Q: The target is a DUF1836 domain-containing protein from Butyrivibrio.

Target sequence: MNNITENFRLPRYKEIPDIGLYLEQTVSYINNILSIIDISITSSMLSNYVKKGYVTHPVRKKYYPDQISYIIFIVIVKQVLSMENISALFSLQKSTYPLSVAYDFFCSKLEKTLSEIYEGNSDFATSPVQFPFEKKIINSVITTTAQIIYLNDCFKNLISDSPIS

Starting minibinder sequence: GLQDLMEEIKDILKKYMDDLEQLFRDGKSGKITPKQFKENYLQIDKDHRRNIAEFFAKFNKFIQ

In silico complex, binder last:
């Protein structure tokens, strides 16, 4: 049995392979990271994100941390936001924080918020008052995302443990 | 029951998505001022946090 709080960890920006991954390797890399929270991506979905302009084109068919970090964010957050909403957040990120800073904040805050939810801590729901407005927006999205990951895990366990009625 | 709870959280998320989508469109088009954008966002966030909290209260009773 995989425990999300013990086994779920997102690679930070500098930990993402920077040698370049082909499409199928990128899909495999992301799916290996996200399988424990029952999230996956297909090659078609990833190609579509590039085609639609949500993610920059690979360089000579290879994906680098600049593409992979956005793809990881999209796949996780699309559970709670539309692609139009996500695109607006990318525009906000580009105008406020470097990608590596924003992505690492997302990873750390998501992991910490999930841990707090599993511990029964209720304080995760509010942003610190001192957060700039832009950071309050992303913190709210991260909090919602963590809550949904937790609920999906709960639903999965309840379905598995319940007799079929 | 469980199926009703699963549908309820989907409805809460859809409202959140729709509200944010409309807010970002209104901000981009210039229909609202930056001050109105912030105020409207804070209201959306407040309503969403209330909806989620009310949902969790129901869910916690369901699972005991």
């Amino acid at each position: 049995m995989n425990n999300i709080t013990e086994n779920f960890r997102l690679p930070r920006y500098k930990e993402i392979p920077d040698i370049g991954l082909y499409l199928e390797q990128t899909v495999s890399y992301i799916n290996n990271i996200l399988s424990i929270i029952d999230i996956s991506i297909t090659s078609s979905m990833l190609s579509n994100y590039v085609k639609k302009g949500y993610v920059t084109h690979p360089v000579r068919k290879k994906y680098y941390p600049d593409q992979i970090s956005y793809i990881i964010f999209i796949v996780i957050v699309k559970q709670v936001l539309s692609m139009e909403n996500i695109s607006a957040l990318f525009s906000l990120q580009k105008s406020t924080y470097p990608l590596s800073v924003a992505y690492d904040f997302f990873c750390s805050k998501l992991e910490k918020t999930l841990s707090e939810i599993y511990e029964g801590n209720s304080d995760f729901a509010t942003s610190p008052v001192q957060f700039p407005f832009e950071k309050k927006i992303i913190n709210s999205v991260i909090t919602t995302t963590a809550q949904i990951i937790y609920l999906n895990d709960c639903f999965k366990n309840l379905i598995s443990d319940s007799p079929i009625s | 029951g469980l199926q009703d709870l699963m549908e309820e959280i989907k409805d809460i998320l859809k409202k959140y998505m729709d509200d944010l989508e409309q807010l970002f469109r209104d901000g981009k088009s210039g229909k609202i001022t930056p001050k109105q954008f912030k105020e409207n966002y804070l209201q959306i966030d407040k309503d969403h946090r209330r909806n989620i909290a009310e949902f969790f209260a129901k869910f916690n009773k369901f699972i005991q």

A: Every structure and every effect on binding discussed here is computed, not measured.

Q: The first design changes the binder's glutamate 21 to glutamine. In helix 1, Glu21 lies near the like-charged target Glu84 and has a backbone hydrogen bond with target Asn85. Does the variant hold on more tightly?

A: Seemingly not; its predicted grip loosens greatly, so the starting sequence remains the baseline. No reliable binding arrangement emerges. Removing a repulsion might be expected to help, and the contacts don't explain the loss.

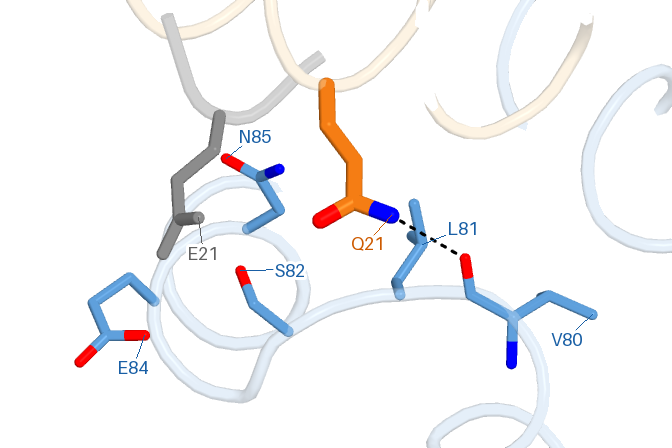
Glutamate 21 to glutamine near target Glu84 and Asn85, with the old side chain gray, the new one orange and target residues blue. The close-ups each come from a single predicted structure, whose polar contacts are dashed; only those that persist from model to model count as bonds in the text.

Q: Next come leucine 13 to aspartate, methionine 17 to valine and phenylalanine 55 to arginine. On the target, Leu13 touches Val80 and Ile148, Met17 meets Val80, Leu81 and Asn85, and Phe55 rests on Leu151. Is this design going to bind worse?

A: Yes, far worse in the prediction, with no dependable placement on the target. Putting charges against hydrophobic residues is a likely cause, though no single substitution can be blamed.

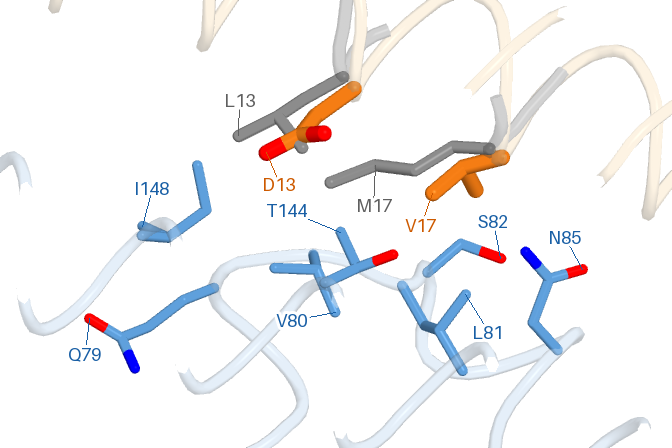
Methionine 17 to valine and leucine 13 to aspartate, overlaid on the earlier pose near target Val80, Leu81 and Ile148.

Q: Binder Ile9, in helix 1, lies against target Ile148, Leu151 and Phe155. Is changing isoleucine 9 to asparagine likely to gain or lose affinity?

A: It is predicted to lose affinity. Asn9 keeps only target Phe155, although binder Ile52 picks up target Gln147. A polar amide probably covers this greasy patch less well than a branched hydrocarbon.

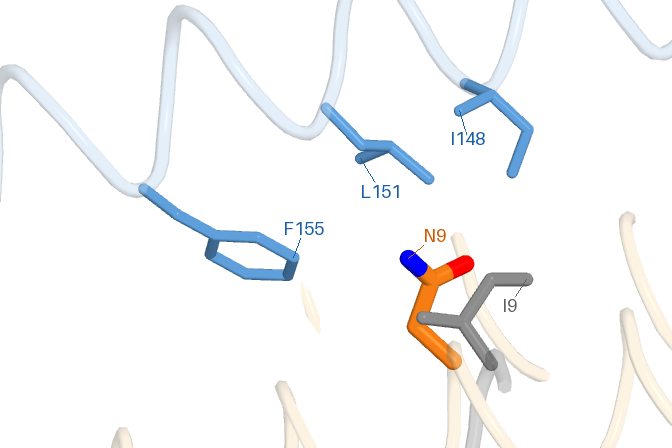
Isoleucine 9 to asparagine, with target Ile148, Leu151 and Phe155.

Q: In helix 2, binder Phe37 touches target Phe133. Would changing phenylalanine 37 to tryptophan be preferred over the baseline?

A: No, the baseline is predicted to bind far better. The variant cannot be placed with confidence, so its contacts are unknown. The larger indole may not fit beside the target's ring.

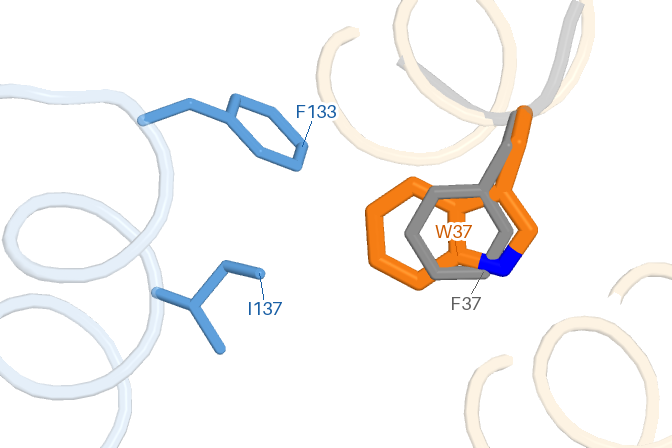
Phenylalanine 37 to tryptophan, superimposed on the earlier pose beside target Phe133 and Ile137.

Q: One turn along, binder Tyr41 sits against target Phe133 and Ile137. How does changing tyrosine 41 to phenylalanine affect the favourability of binding?

A: Computed favourability goes up sharply, and this design becomes the baseline. Phe41 keeps those partners and adds target Lys136 and Ser140, while binder Phe56 gains target Phe124. Burying a hydroxyl without a hydrogen-bond partner is costly, so removing it plausibly lets the ring settle closer against the target helix.

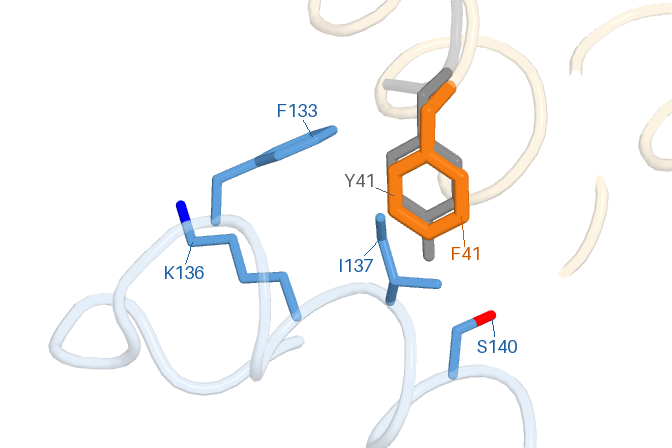
Tyrosine 41 to phenylalanine among target Phe133, Lys136, Ile137 and Ser140.

Q: Binder Phe56 now contacts target Phe124, Gln147, Tyr150 and Leu151. Does binding drop on changing phenylalanine 56 to tryptophan?

A: Yes, predicted binding drops. Trp56 loses target Phe124 and retains the rest. The bulkier ring may have to sit differently in a site that phenylalanine already fills well.

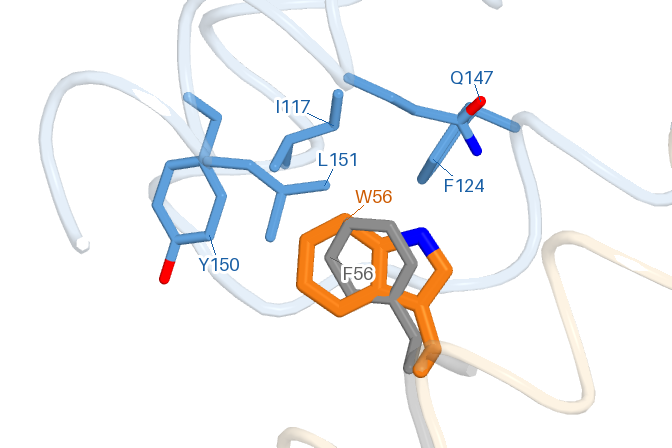
Phenylalanine 56 to tryptophan, with target Phe124, Gln147, Tyr150 and Leu151.

Q: Near the binder's N terminus, Leu2 leans on target Phe155 and Leu158. Does changing leucine 2 to valine tighten the hold?

A: Seemingly not; the modelled grip stays similar, and the baseline keeps leucine. The shorter Val2 reaches only target Leu158, but binder Leu5 now meets target Phe155, which may compensate.

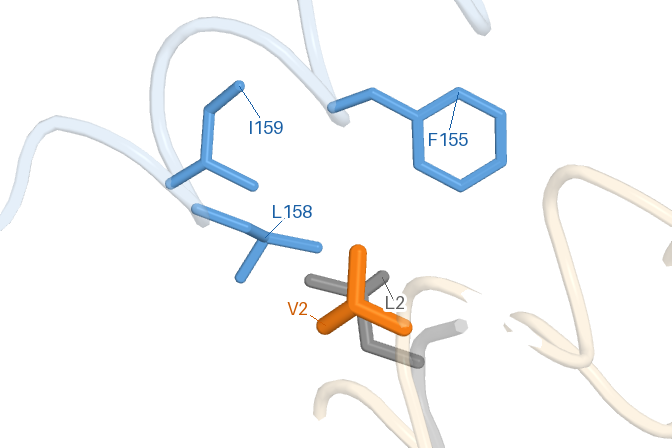
Leucine 2 to valine beside target Phe155, Leu158 and Ile159.

Q: Back at binder Phe37 and its target partner Phe133, is changing phenylalanine 37 to isoleucine going to make binding worse?

A: Yes, it is predicted to be far worse. Ile37 still touches target Phe133, so the contacts alone don't explain it. Taken with the tryptophan result, this suggests that the site needs a flat ring of phenylalanine's size, beyond mere hydrophobicity.

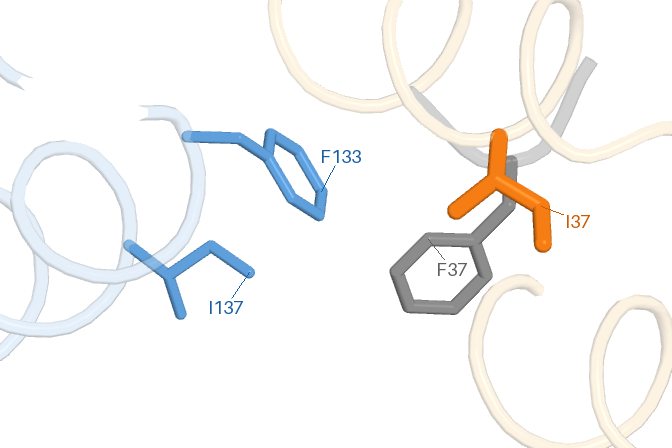
Phenylalanine 37 to isoleucine, with target Phe133 and Ile137.

Q: Another design combines lysine 38 to leucine, alanine 53 to tyrosine and phenylalanine 59 to tyrosine. On the target, Lys38 touches Phe133, Ala53 grazes Phe124, and Phe59 nestles among Leu151, Cys154, Phe155 and Leu158. Is affinity likely to rise or fall?

A: It is expected to fall steeply, and no trustworthy complex emerges. Tyr59 might bury a hydroxyl, or Tyr53 might crowd the interface, but neither effect can be separated from the loss of Lys38.

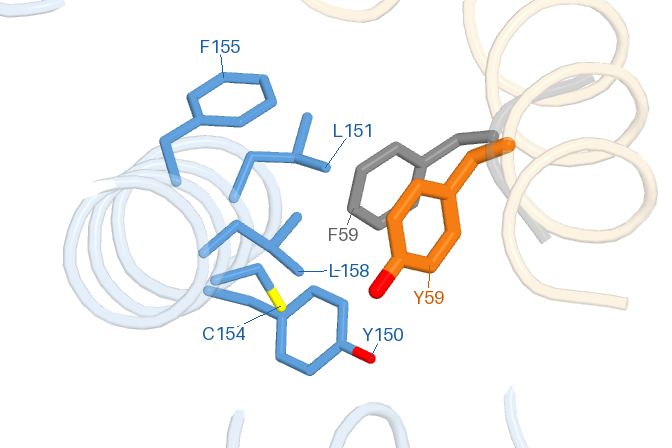
Phenylalanine 59 to tyrosine, overlaid on the earlier pose among target Leu151, Cys154, Phe155 and Leu158.

Q: Consider glutamate 21 to aspartate, isoleucine 52 to lysine and phenylalanine 55 to tyrosine. Glu21 now touches target Ser82 near Glu84, Ile52 only brushes target Phe124 and Gln147, and Phe55 meets target Leu151. Would this design be preferred over the baseline?

A: No; neither is predicted to bind better, so the baseline stands. Asp21 hydrogen-bonds to target Ser82 and Asn85, Lys52 does so to target Thr144 and Gln147, and Tyr55 keeps target Leu151. However, binder Phe56 loses target Phe124, and binder Phe59 loses target Leu158. The lost packing may cancel the polar gains.

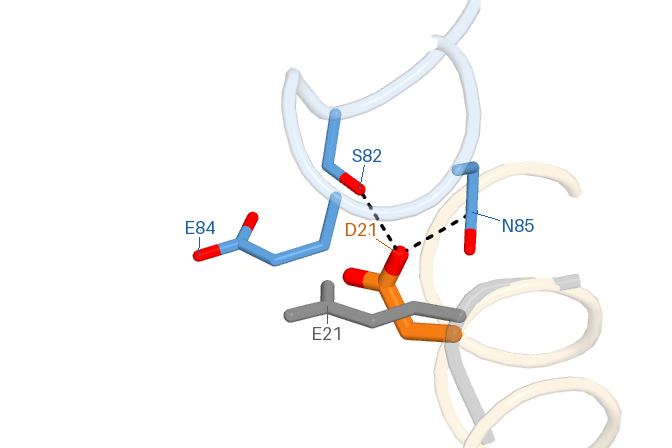
Glutamate 21 to aspartate near target Ser82, Glu84 and Asn85.

Q: Now take phenylalanine 37 to tryptophan, aspartate 45 to threonine and arginine 49 to glutamate. Phe37 touches target Phe133, and Asp45 hydrogen-bonds to target Ser140. Arg49 lies along the target loop of Ala125, Thr126 and Ser127, bonding to the backbone of Ala125. What happens to the favourability of binding?

A: It goes far down in the prediction, leaving the binder's position uncertain. Tryptophan at 37 is very damaging alone in the starting design and could be enough here, so this says little about the other two substitutions.

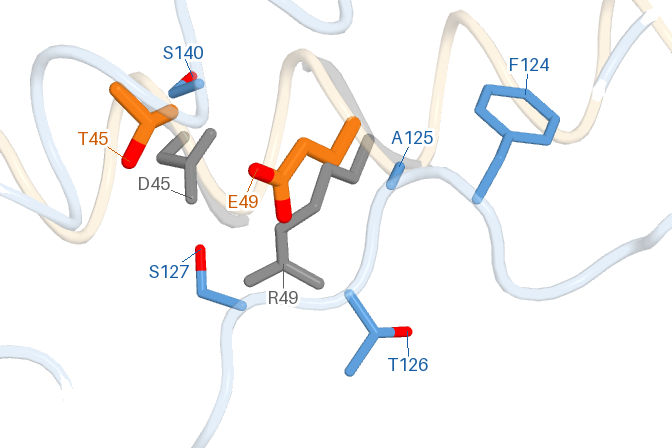
Arginine 49 to glutamate and aspartate 45 to threonine, with target Ala125, Thr126, Ser127 and Ser140.

Q: What about phenylalanine 55 to tyrosine alone, where the binder's ring rests on target Leu151? Does binding drop?

A: No, predicted binding holds steady, and the baseline is unchanged. Tyr55 keeps the same contact, which suggests that the ring does the work and the hydroxyl has room.

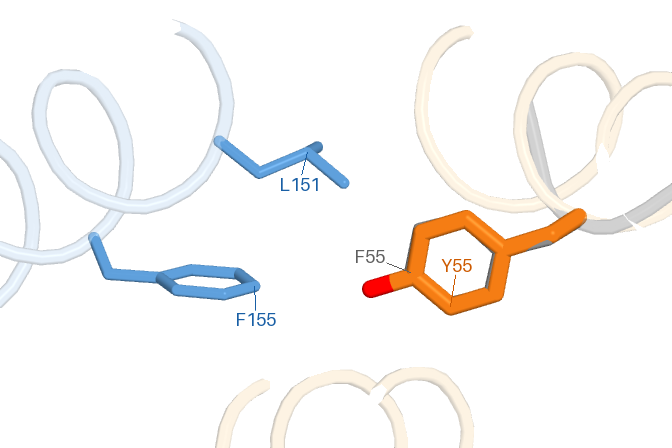
Phenylalanine 55 to tyrosine beside target Leu151 and Phe155.

Q: In helix 1, a design joins leucine 2 to tryptophan, isoleucine 9 to leucine and leucine 13 to histidine. On the target, Leu2 covers Phe155 and Leu158, Ile9 spans Ile148, Leu151 and Phe155, and Leu13 bridges Val80 and Ile148. Does it hold on more tightly?

A: Seemingly not; its computed grip loosens greatly. Trp2 keeps its partners, but Leu9 retains only target Leu151 and His13 only target Ile148. Binder Leu5, His48 and Ile52 gain packing against target Phe155, Thr144 and Gln147, respectively. Poorer hydrophobic coverage at 9 and 13 may outweigh those gains, though Trp2 could also contribute.

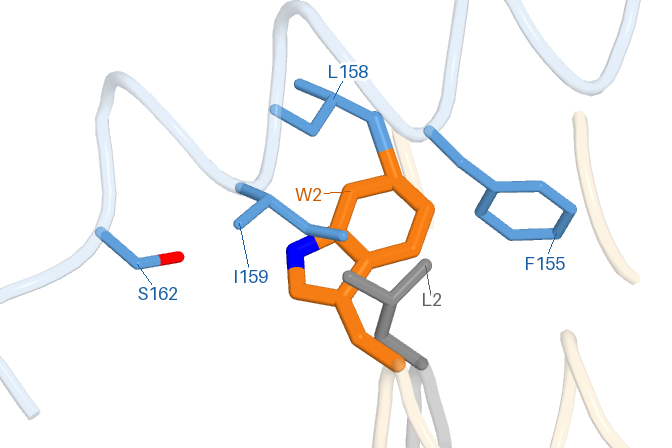
Leucine 2 to tryptophan near target Phe155, Leu158 and Ile159.

Q: Next are leucine 13 to valine, methionine 17 to arginine and phenylalanine 24 to tryptophan. On the target, Leu13 touches Val80 and Ile148, Met17 touches Val80 and Leu81, and Phe24 touches Asn85 and Ala88. Is this design likely to gain or lose affinity?

A: It is predicted to gain affinity, and all three substitutions enter the baseline. Val13 keeps leucine's partners, Arg17 hydrogen-bonds to the backbone of target Val80 while lying along Leu81 and Ser82, and Trp24 retains only target Ala88. Binder Tyr16 and Arg25 add packing against target Val80 and Glu84, respectively. Arginine's long stem and hydrogen-bonding tip may suit this spot where a target helix ends, but the credit belongs to the set.

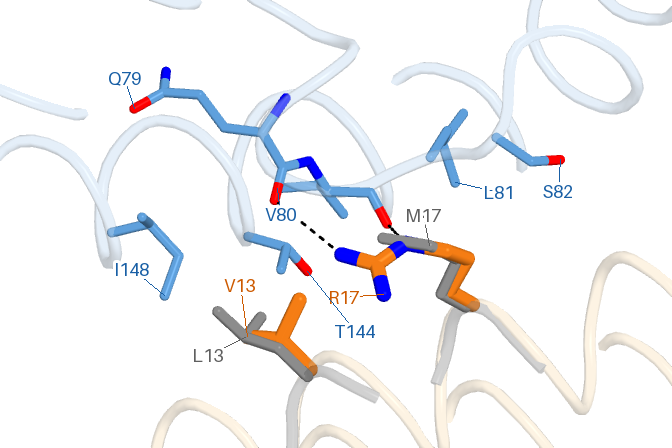
Methionine 17 to arginine and leucine 13 to valine, with target Val80, Leu81, Ser82 and Ile148.

Q: Binder Arg49 still bonds to the backbone of target Ala125 and lies along that loop. Would changing arginine 49 to alanine be preferred over the new baseline?

A: No; neither is expected to bind better, and arginine stays. Ala49 merely touches target Ala125, and binder Leu42 loses target Phe133. The loop contacts apparently add little, perhaps because immobilizing a flexible arginine offsets their benefit.

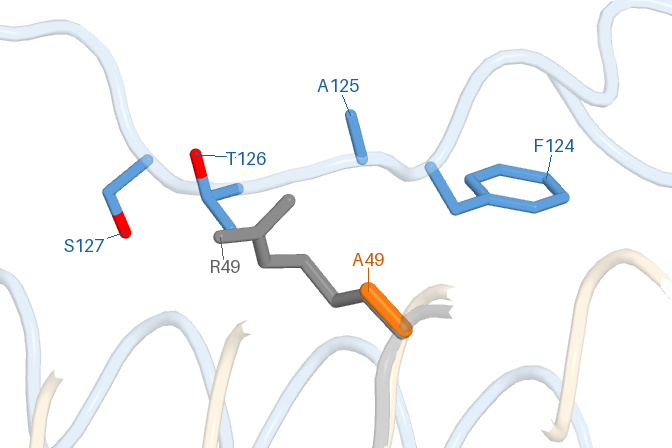
Arginine 49 to alanine beside target Phe124, Ala125, Thr126 and Ser127.

Q: Binder Pro34, early in helix 2, has no consistent contact with the target. How does changing proline 34 to glutamate affect the favourability of binding?

A: It is essentially unaffected in the prediction, so proline stays. Glu34 finds no lasting partner either, probably because the position lies outside the interface.

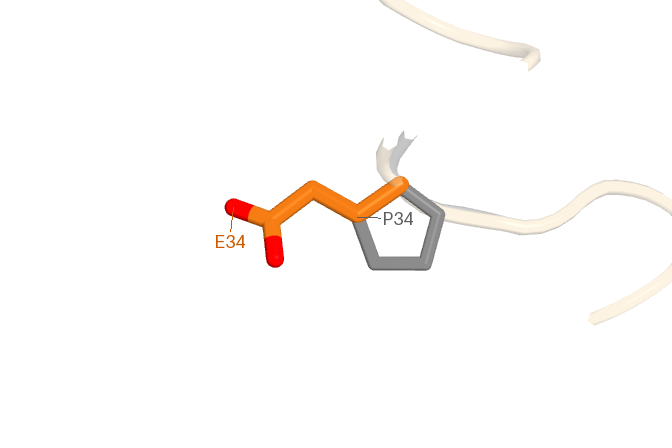
Proline 34 to glutamate, with no target residue near enough to draw.

Q: Which design comes out best overall?

A: The one combining tyrosine 41 to phenylalanine with leucine 13 to valine, methionine 17 to arginine and phenylalanine 24 to tryptophan. It is predicted to bind far better than the start, with a confidently modelled interface.

Its sequence is: GLQDLMEEIKDIVKKYRDDLEQLWRDGKSGKITPKQFKENFLQIDKDHRRNIAEFFAKFNKFIQ

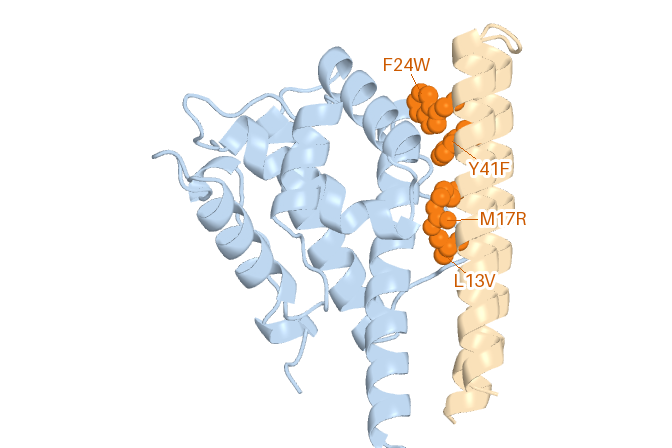
The whole final complex, with the target pale blue, the binder pale orange and side chains that differ from the start as orange spheres.

Q: What does this target want from a binder?

A: The predictions favor closely fitted hydrophobic side chains. The clearest preferences are phenylalanine at binder positions 37 and 41, against target Phe133, and at 56, beside target Phe124 and Tyr150. Isoleucine suits position 9, joining binder Phe59 on the patch around target Leu151 and Phe155.

Near target Val80, they favor binder Val13 and Arg17, as a set with Trp24. An acidic residue at binder position 21 also seems preferred, for unclear reasons. Binder Tyr16 and Asp45 hydrogen-bond to target Ser140, and binder His48 to target Thr144, though their individual worth is untested. The binder tolerates valine at 2, glutamate at 34, alanine at 49 and tyrosine at 55.

The predictions argue against glutamine at 21, tryptophan or isoleucine at 37, tyrosine at 41, tryptophan at 56, and polar side chains at 9 and probably 13.